# Side-chain chemistry at an antibody interface with limonene-1,2-epoxide hydrolase

The site on this bacterial limonene-1,2-epoxide hydrolase posed a problem of mixed chemistry. One part, a loop and helix, was rich in carboxylates, while another combined small nonpolar side chains with an arginine. An antibody Fv had to complement both without burying unpaired charges. All structures were modelled, and all effects were inferred from computed interface scores rather than from experiment.

Target sequence: MTAPDDITALARRFFDAIEQGDIATVRAIYAPDAVIWHNTDELDSTPAENAEVLQGFIDRIRERRYENRRVDVFPGGFVQQHLLTGLHRNGQRLRLVACIVCRVSNGRITRLDEYFDSAAVAPWRA

Starting Fv: VH: EVQLVQSGAEVKKPGSSVKVSCKASGYTFLDHIISWVRQAPGQGLEWMGEIIPKYGNAYYAQKFQGRVTITADESTSTAYMELSSLRSEDTAVYYCARLLGVGIFVLAYWGQGTLVTVSS VL: NFMLTQPHSVSESPGKTVTISCTRSSGVSYLKRLQWYQQRPGSAPTTVIYRGIERPSGVPDRFSGSIDSSSNSASLTISGLKTEDEADYYCQSVDFIKMVFVFGGGTKLTVL

Folding the sequences together gives this model.
Amino acid sequence: MTAPDDITALARRFFDAIEQGDIATVRAIYAPDAVIWHNTDELDSTPAENAEVLQGFIDRIRERRYENRRVDVFPGGFVQQHLLTGLHRNGQRLRLVACIVCRVSNGRITRLDEYFDSAAVAPWRA
Amino acid sequence: EVQLVQSGAEVKKPGSSVKVSCKASGYTFLDHIISWVRQAPGQGLEWMGEIIPKYGNAYYAQKFQGRVTITADESTSTAYMELSSLRSEDTAVYYCARLLGVGIFVLAYWGQGTLVTVSS
Amino acid sequence: NFMLTQPHSVSESPGKTVTISCTRSSGVSYLKRLQWYQQRPGSAPTTVIYRGIERPSGVPDRFSGSIDSSSNSASLTISGLKTEDEADYYCQSVDFIKMVFVFGGGTKLTVL
């Protein structure tokens, strides 16, 4: 079982890596059989599939920031609520409020469930 | 019932432009993405681009970048696709299609198609 | 970009079964996010399978989708073939790096 302070550090490392565009660290934090899921399509993705989505996100969006991070640790995981902001390559400043629930085992994320308003995500993919 | 009704067939000369309309009904126009897909005679389907009406964002396949403009008019619930500098190889049926949902990449509802013929 | 490869044509007799393949050329497989469209002559396409295996309401259960991750491919199977099944069939997926739709080249199904 991963200690609460270790889970908090894992959460910080994970989202900091995305801010920095460090997909290699993100992939290292995922367990090999991790499942990534979004409420918008309700489909399971592998770490490799999620890494491609993240690559596209990083290519389009600069100045990525996870603002107002609120992390609540529970046995075997954490919940993070935040405001994701960024600068789209088309010049628009974008905002996405999200809630992410992660399961953690042996210092790795084994499941990531992300919840957000589906209408708000559309400009991010342009 | 979701409906997408397109403007009628057009005959155009090389070098000119065409603007095809797609009037949407049966749903909240701003909440859904509209894509444009074309099909040359005897050929397959080719995605051109799409618009997010709520935000006005459009984006395009690389092949059409610089020649295509996709717009939306909320007041008439109508999307438009304009293709400029027409060539004979742009002769095709042009379809508008609505995605099933923002995170669901299924072209679920299709317009009837608009034949654009480019001939000298 | 990746390519989706389909056979150019298939034919089979009424009552028989046909399978149409769709193979991704490279990269990570998104077979759970792959659609099949049917296009009858003179008509707009319609969805017969989405998310690899799901059948929309109103599509007969003789249409089925399957996924083979080991070969990076999806298949559309039509059993109990009827003459009205004669159409062009397209698979479609998305390049999630570039966020563009990718169609297969299409398969003409002839029912003889």
């Amino acid at each position: 079982m991963t200690a609460p302070d270790d889970i908090t550090a894992l959460a910080r490392r994970f989202f900091d890596a995305i801010e920095q565009g460090d997909i290699a660290t993100v992939r290292a934090i995922y367990a090999p059989d991790a499942v990534i899921w979004h409420n918008t399509d309700e489909l399971d993705s592998t770490p490799a599939e999620n890494a491609e989505v993240l690559q596209g996100f990083i290519d389009r969006i600069r100045e990525r920031r996870y603002e107002n991070r609120r992390v609540d640790v529970f046995p075997g995981g954490f919940v993070q609520q935040h405001l994701l902001t960024g600068l789209h390559r088309n010049g628009q400043r974008l905002r996405l409020v999200a809630c992410i629930v992660c399961r953690v085992s042996n210092g790795r994320i084994t499941r990531l469930d992300e919840y957000f308003d589906s209408a708000a995500v559309a400009p991010w993919r342009a | 019932e979701v409906q997408l009704v397109q403007s009628g067939a057009e005959v155009k000369k090389p070098g000119s432009s065409v603007k095809v309309s797609c009037k949407a009904s049966g749903y909240t126009f701003l909440d859904h993405i509209i894509s444009w897909v074309r099909q040359a005679p005897g050929q397959g389907l080719e995605w051109m681009g799409e618009i997010i009406p709520k935000y006005g964002n459009a984006y395009y396949a690389q092949k059409f970048q610089g020649r295509v403009t996709i717009t939306a008019d909320e007041s008439t619930s109508t999307a438009y696709m304009e293709l400029s500098s027409l060539r004979s190889e742009d002769t095709a049926v042009y379809y508008c299609a609505r995605l099933l949902g923002v995170g669901i990449f299924v072209l679920a509802y299709w317009g009837q198609g608009t034949l654009v013929t480019v001939s000298s | 970009n990746f390519m989706l490869t389909q056979p150019h044509s298939v034919s089979e007799s009424p009552g028989k079964t046909v399978t149409i393949s769709c193979t991704r050329s490279s990269g990570v497989s998104y077979l759970k996010r792959l659609q099949w469209y049917q296009q009858r002559p003179g008509s707009a396409p319609t969805t017969v399978i989405y998310r690899g295996i799901e059948r929309p309401s109103g599509v007969p259960d003789r249409f089925s989708g399957s996924i083979d991750s080991s070969s990076n491919s999806a298949s559309l199977t039509i059993s109990g073939l009827k003459t009205e099944d004669e159409a062009d069939y397209y698979c479609q997926s998305v390049d999630f790096i570039k966020m563009v739709f990718v169609f297969g080249g299409g398969t003409k199904l002839t029912v003889l």

Antibody residues are labelled heavy or light and numbered sequentially along each chain; residues without a chain label belong to the target. Each variant was compared with the parent sequence, the best design at that point.

## CDR-L1 and the CDR3 loops

The variant combining light V28→R and light R33→K underperformed the starting sequence in silico. The valine had rested against target A48, E49 and E52, with a backbone hydrogen bond to E52, whereas the new arginine only grazed E52. The lysine preserved the salt bridge to D41 and the packing on L43 but lost the hydrogen bond to S45. Either loss could have outweighed a new contact between light I97 and Q55.

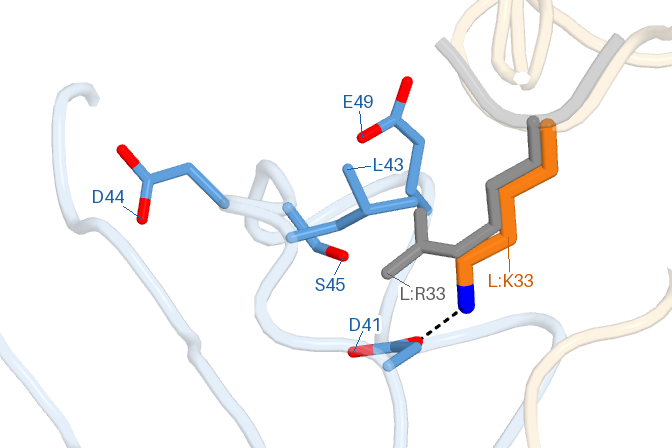
Light R33→K beside target D41, L43, D44, S45 and E49, with the old side chain gray, the new one orange and target residues blue. These views use one predicted model apiece and draw its polar contacts as dashes; the text goes by what most predictions agree on, which may be fewer bonds.

Heavy I104→E with light S29→F scored far below the parent sequence. The isoleucine had only brushed T40 and D41, and the serine E49, yet the variant could not be placed reliably on the target. A carboxylate near D41 may have been repelled, although its effect could not be separated from that of the bulky phenylalanine.

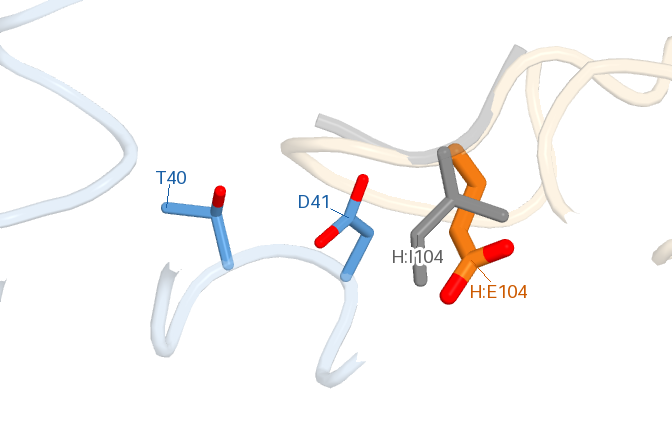
Heavy I104→E, superimposed on the parent pose, near target T40 and D41.

Light I97→S was predicted to weaken binding. This CDR-L3 isoleucine had packed against E52 and hydrogen-bonded through its backbone to R60. The serine variant gave no dependable binding geometry, so the loss of nonpolar surface remained only a plausible explanation.

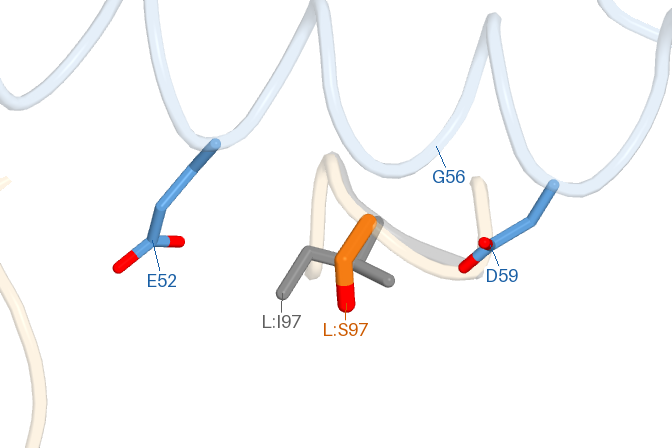
Light I97→S with target E52, G56 and D59.

## The heavy-chain loops and the CDR-L1 edge

Together, heavy I52→D and light G27→E were expected to reduce affinity sharply. The CDR-H2 isoleucine had covered A122, while the glycine had scarcely reached E52. The modelled complex became too uncertain for new contacts to be assigned. Placing a charge against alanine and bringing an acid toward E52 were both possible costs.

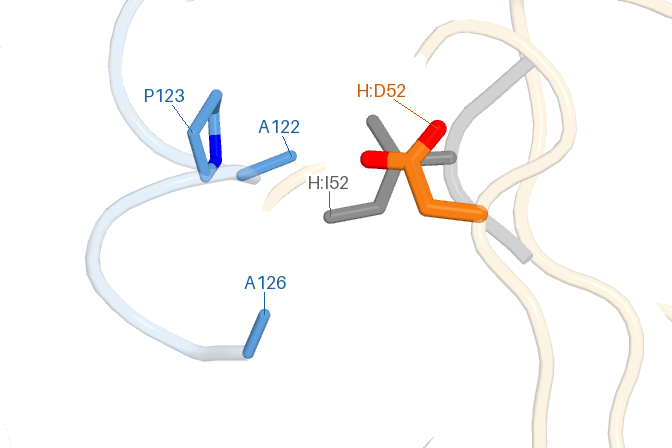
Heavy I52→D with target A122, P123 and A126.

A variant carrying heavy I104→T and light Y30→N outperformed the parent sequence in silico. In CDR-H3, marginal contacts with T40 and D41 gave way to a hydrogen bond from the threonine backbone to R125. The asparagine still lay against E49 but lacked the tyrosine's packing on E52 and its hydrogen bond to the E49 backbone.

Elsewhere, heavy I33 met R125, light K32 bonded to the D44 backbone, and light I97 traded its bond to R60 for packing on Q55. This comparison could not apportion the gain, and both substitutions were carried forward.

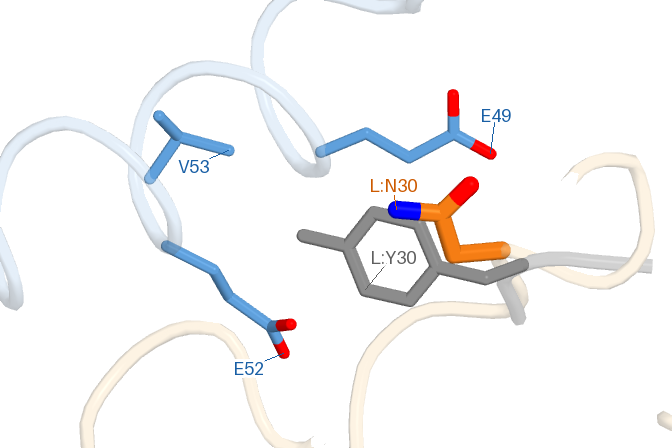
Light Y30→N with target E49, E52 and V53.

Heavy H32→Y scored above the new parent sequence and was retained. Neither side chain made a persistent target contact from this CDR-H1 position. Heavy Y55 gained packing on A122, and light K32 on D44, which suggested an indirect effect on loop shape or docking.

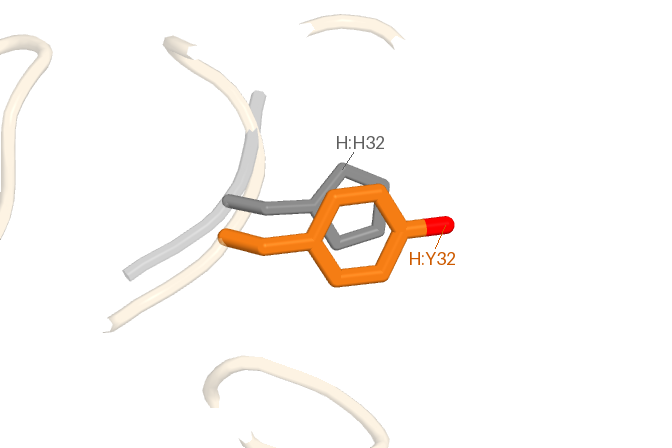
Heavy H32→Y, with no target residue near enough to be drawn.

## Around target R125

Light M99→D was inferior by the score. The CDR-L3 methionine had lain against R125 and A126. Aspartate kept those contacts, reached R60, formed a salt bridge with R125 and bonded to the A126 backbone. However, the backbone hydrogen bonds from heavy V102 and heavy T104 to R125 disappeared, as did the packing of light K32 on D44. The new ion pair apparently did not repay these losses and the cost of desolvating a carboxylate.

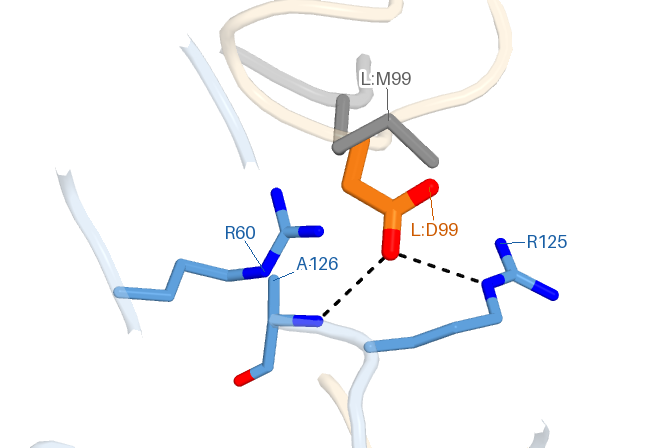
Light M99→D with target R60, R125 and A126.

The reversion heavy T104→I was predicted to weaken binding greatly. Isoleucine packed on D41 instead of bonding through its backbone to R125. Although heavy V102 gained a contact with S118, R125 lost both heavy I33 and its salt bridge with heavy E50, and heavy Y55 left A122. The smaller, polar threonine thus appeared to support a wider heavy-chain arrangement around R125.

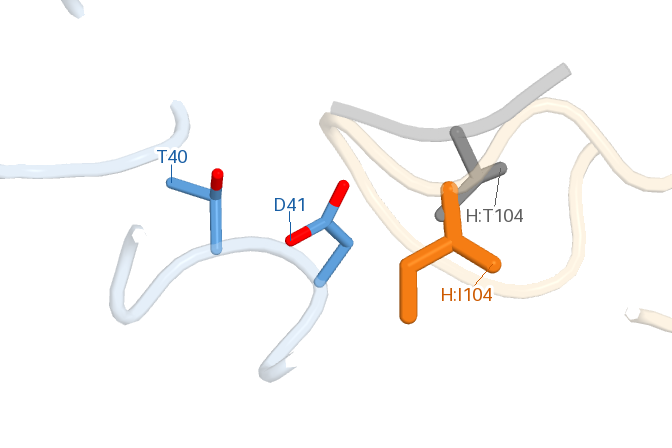
Heavy T104→I with target T40 and D41.

## The acidic loop and helix

Light R51→K scored about level with the parent sequence and was not adopted. Both CDR-L2 side chains bonded to the D41 backbone and leaned on L43, so either long cation seemed adequate. A hydrogen bond from light R33 to the L43 backbone was lost at no evident cost.

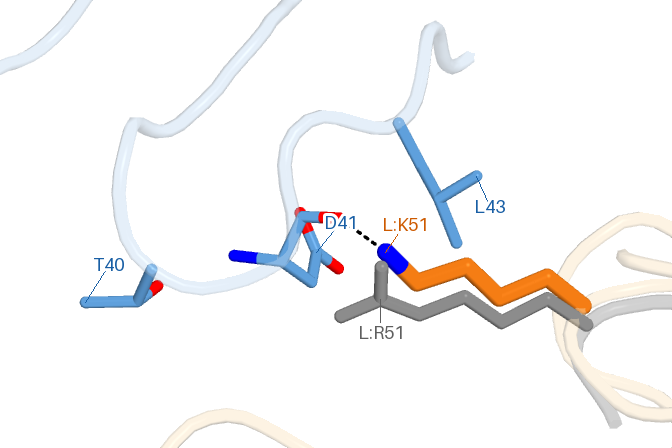
Light R51→K with target T40, D41 and L43.

With light I97→H, the design underperformed by a wide margin in silico. Histidine kept the contact with Q55 and added a hydrogen bond to D59, but no longer packed on E52. Light V28 also lost E52, and light R33 its bond to the L43 backbone. Taken with the serine variant, this suggested that aliphatic packing mattered more here than a polar contact.

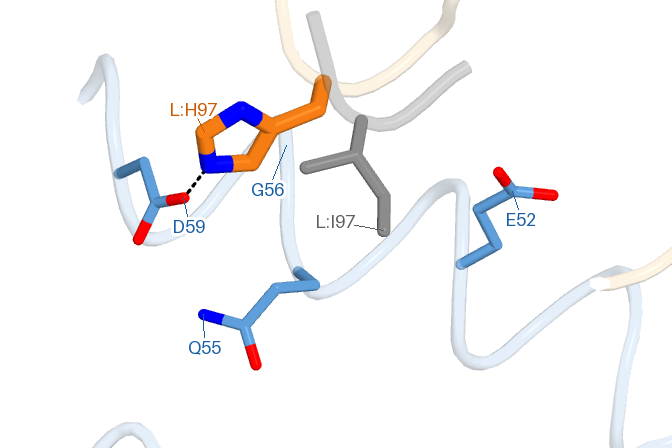
Light I97→H with target E52, Q55, G56 and D59.

Light N30→E was expected to reduce affinity. Like asparagine, glutamate lay against E49, but it brought two negative charges together. Repulsion probably unsettled CDR-L1, where light V28 lost its packing on E52, light K32 its packing on D44, and light R33 its bond to the L43 backbone.

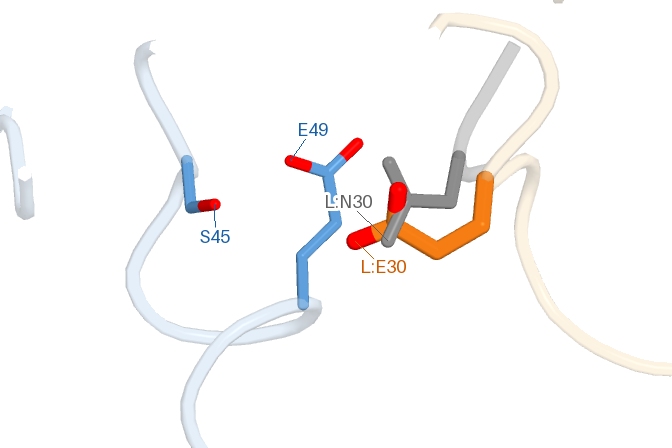
Light N30→E with target S45 and E49.

Predicted binding was essentially unchanged by light V28→T, and valine was kept. The similarly shaped threonine preserved the packing on A48, E49 and E52 and added backbone and side-chain hydrogen bonds to E52. These may merely have replaced bonds to water.

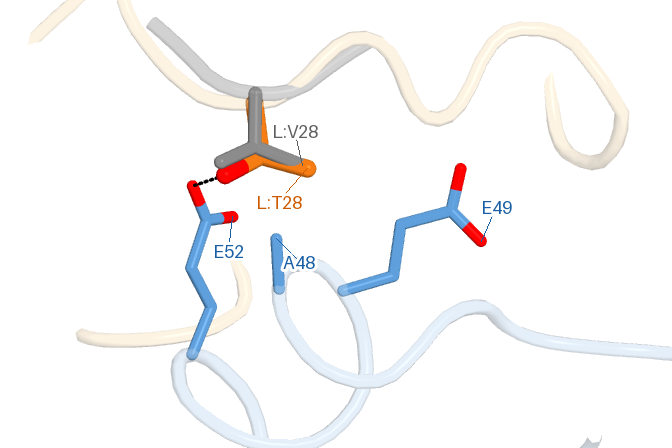
Light V28→T with target A48, E49 and E52.

## CDR-H3 and the surrounding loops

Heavy G103→M scored far above the parent sequence and was incorporated into it. Glycine had made only glancing contact with T40, D41 and R125, whereas methionine packed against T40 and V121. Its flexible, nonpolar side chain probably filled vacant space between the two parts of the site, outweighing the loss of the backbone bond from heavy T104 to R125.

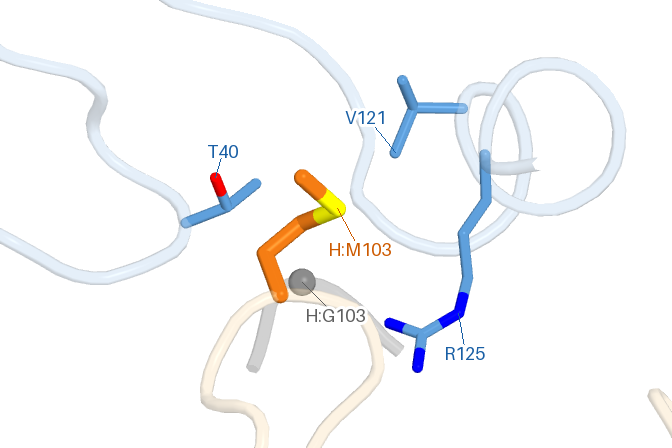
Heavy G103→M with target T40, V121 and R125.

Heavy Y59→F was neither superior nor inferior by the score, and tyrosine remained. Both rings rested on A126, implying that the hydroxyl contributed little at this CDR-H2 position.

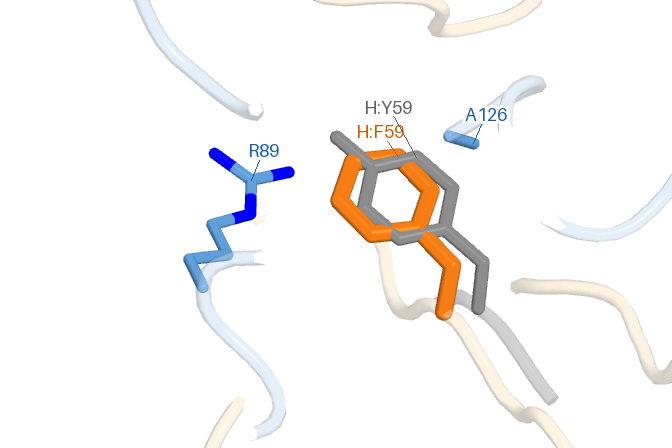
Heavy Y59→F with target R89 and A126.

The reversion light N30→Y performed on a par with the parent sequence in silico and was not kept. Tyrosine maintained the packing on E49, added packing on E52, and hydrogen-bonded to E52 and the E49 backbone, while heavy M103 reached R125. In apparent exchange, light R24 lost its salt bridge to E52, and light K32 lost both its salt bridge to E49 and its bond to the D44 backbone. The two reversions pointed to heavy T104 as the likelier source of the earlier paired gain.

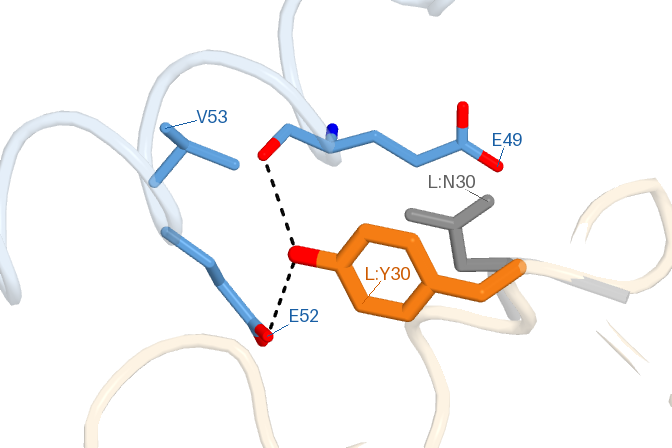
Light N30→Y with target E49, E52 and V53.

## The interface as a whole

The best design carried heavy H32→Y, heavy G103→M, heavy I104→T and light Y30→N. It scored far above the starting Fv, and its interface was predicted with confidence.

Final Fv: VH: EVQLVQSGAEVKKPGSSVKVSCKASGYTFLDYIISWVRQAPGQGLEWMGEIIPKYGNAYYAQKFQGRVTITADESTSTAYMELSSLRSEDTAVYYCARLLGVMTFVLAYWGQGTLVTVSS VL: NFMLTQPHSVSESPGKTVTISCTRSSGVSNLKRLQWYQQRPGSAPTTVIYRGIERPSGVPDRFSGSIDSSSNSASLTISGLKTEDEADYYCQSVDFIKMVFVFGGGTKLTVL

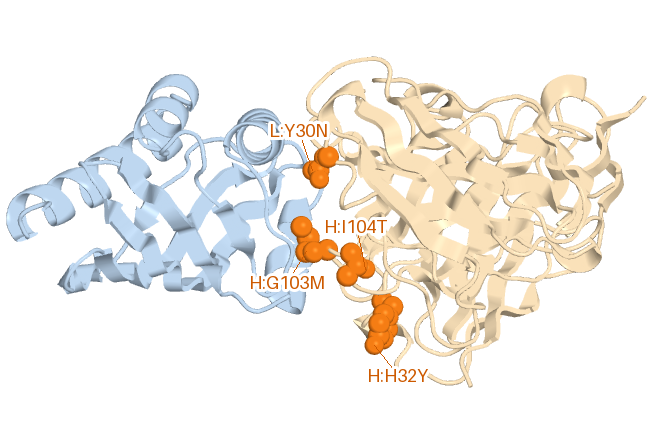
The final complex, with the target pale blue, the Fv pale orange and side chains that differ from the start as orange spheres.

On the heavy chain, the predictions favored a long nonpolar side chain at position 103 to span target T40 and V121, threonine at 104 and, indirectly, tyrosine at 32. Target R125 formed a hub, paired with heavy E50, bonded to the heavy V102 backbone and flanked by heavy I33, heavy F105 and light M99. Heavy I52, heavy Y55 and either aromatic ring at heavy 59 covered A122, P123 and A126, while heavy N57 bonded to Q92.

Against the acidic surface, the favored design combined cations at light 24, 32, 33 and 51 with branched side chains for packing: valine or threonine at light 28 and isoleucine at light 97. Light 30 accepted neutral asparagine or tyrosine. The predictions disfavored polar replacements at light 97 and every variant that introduced a carboxylate, even beside R125. Added hydrogen bonds or salt bridges brought no predicted benefit in variants that gave up several existing contacts to make them.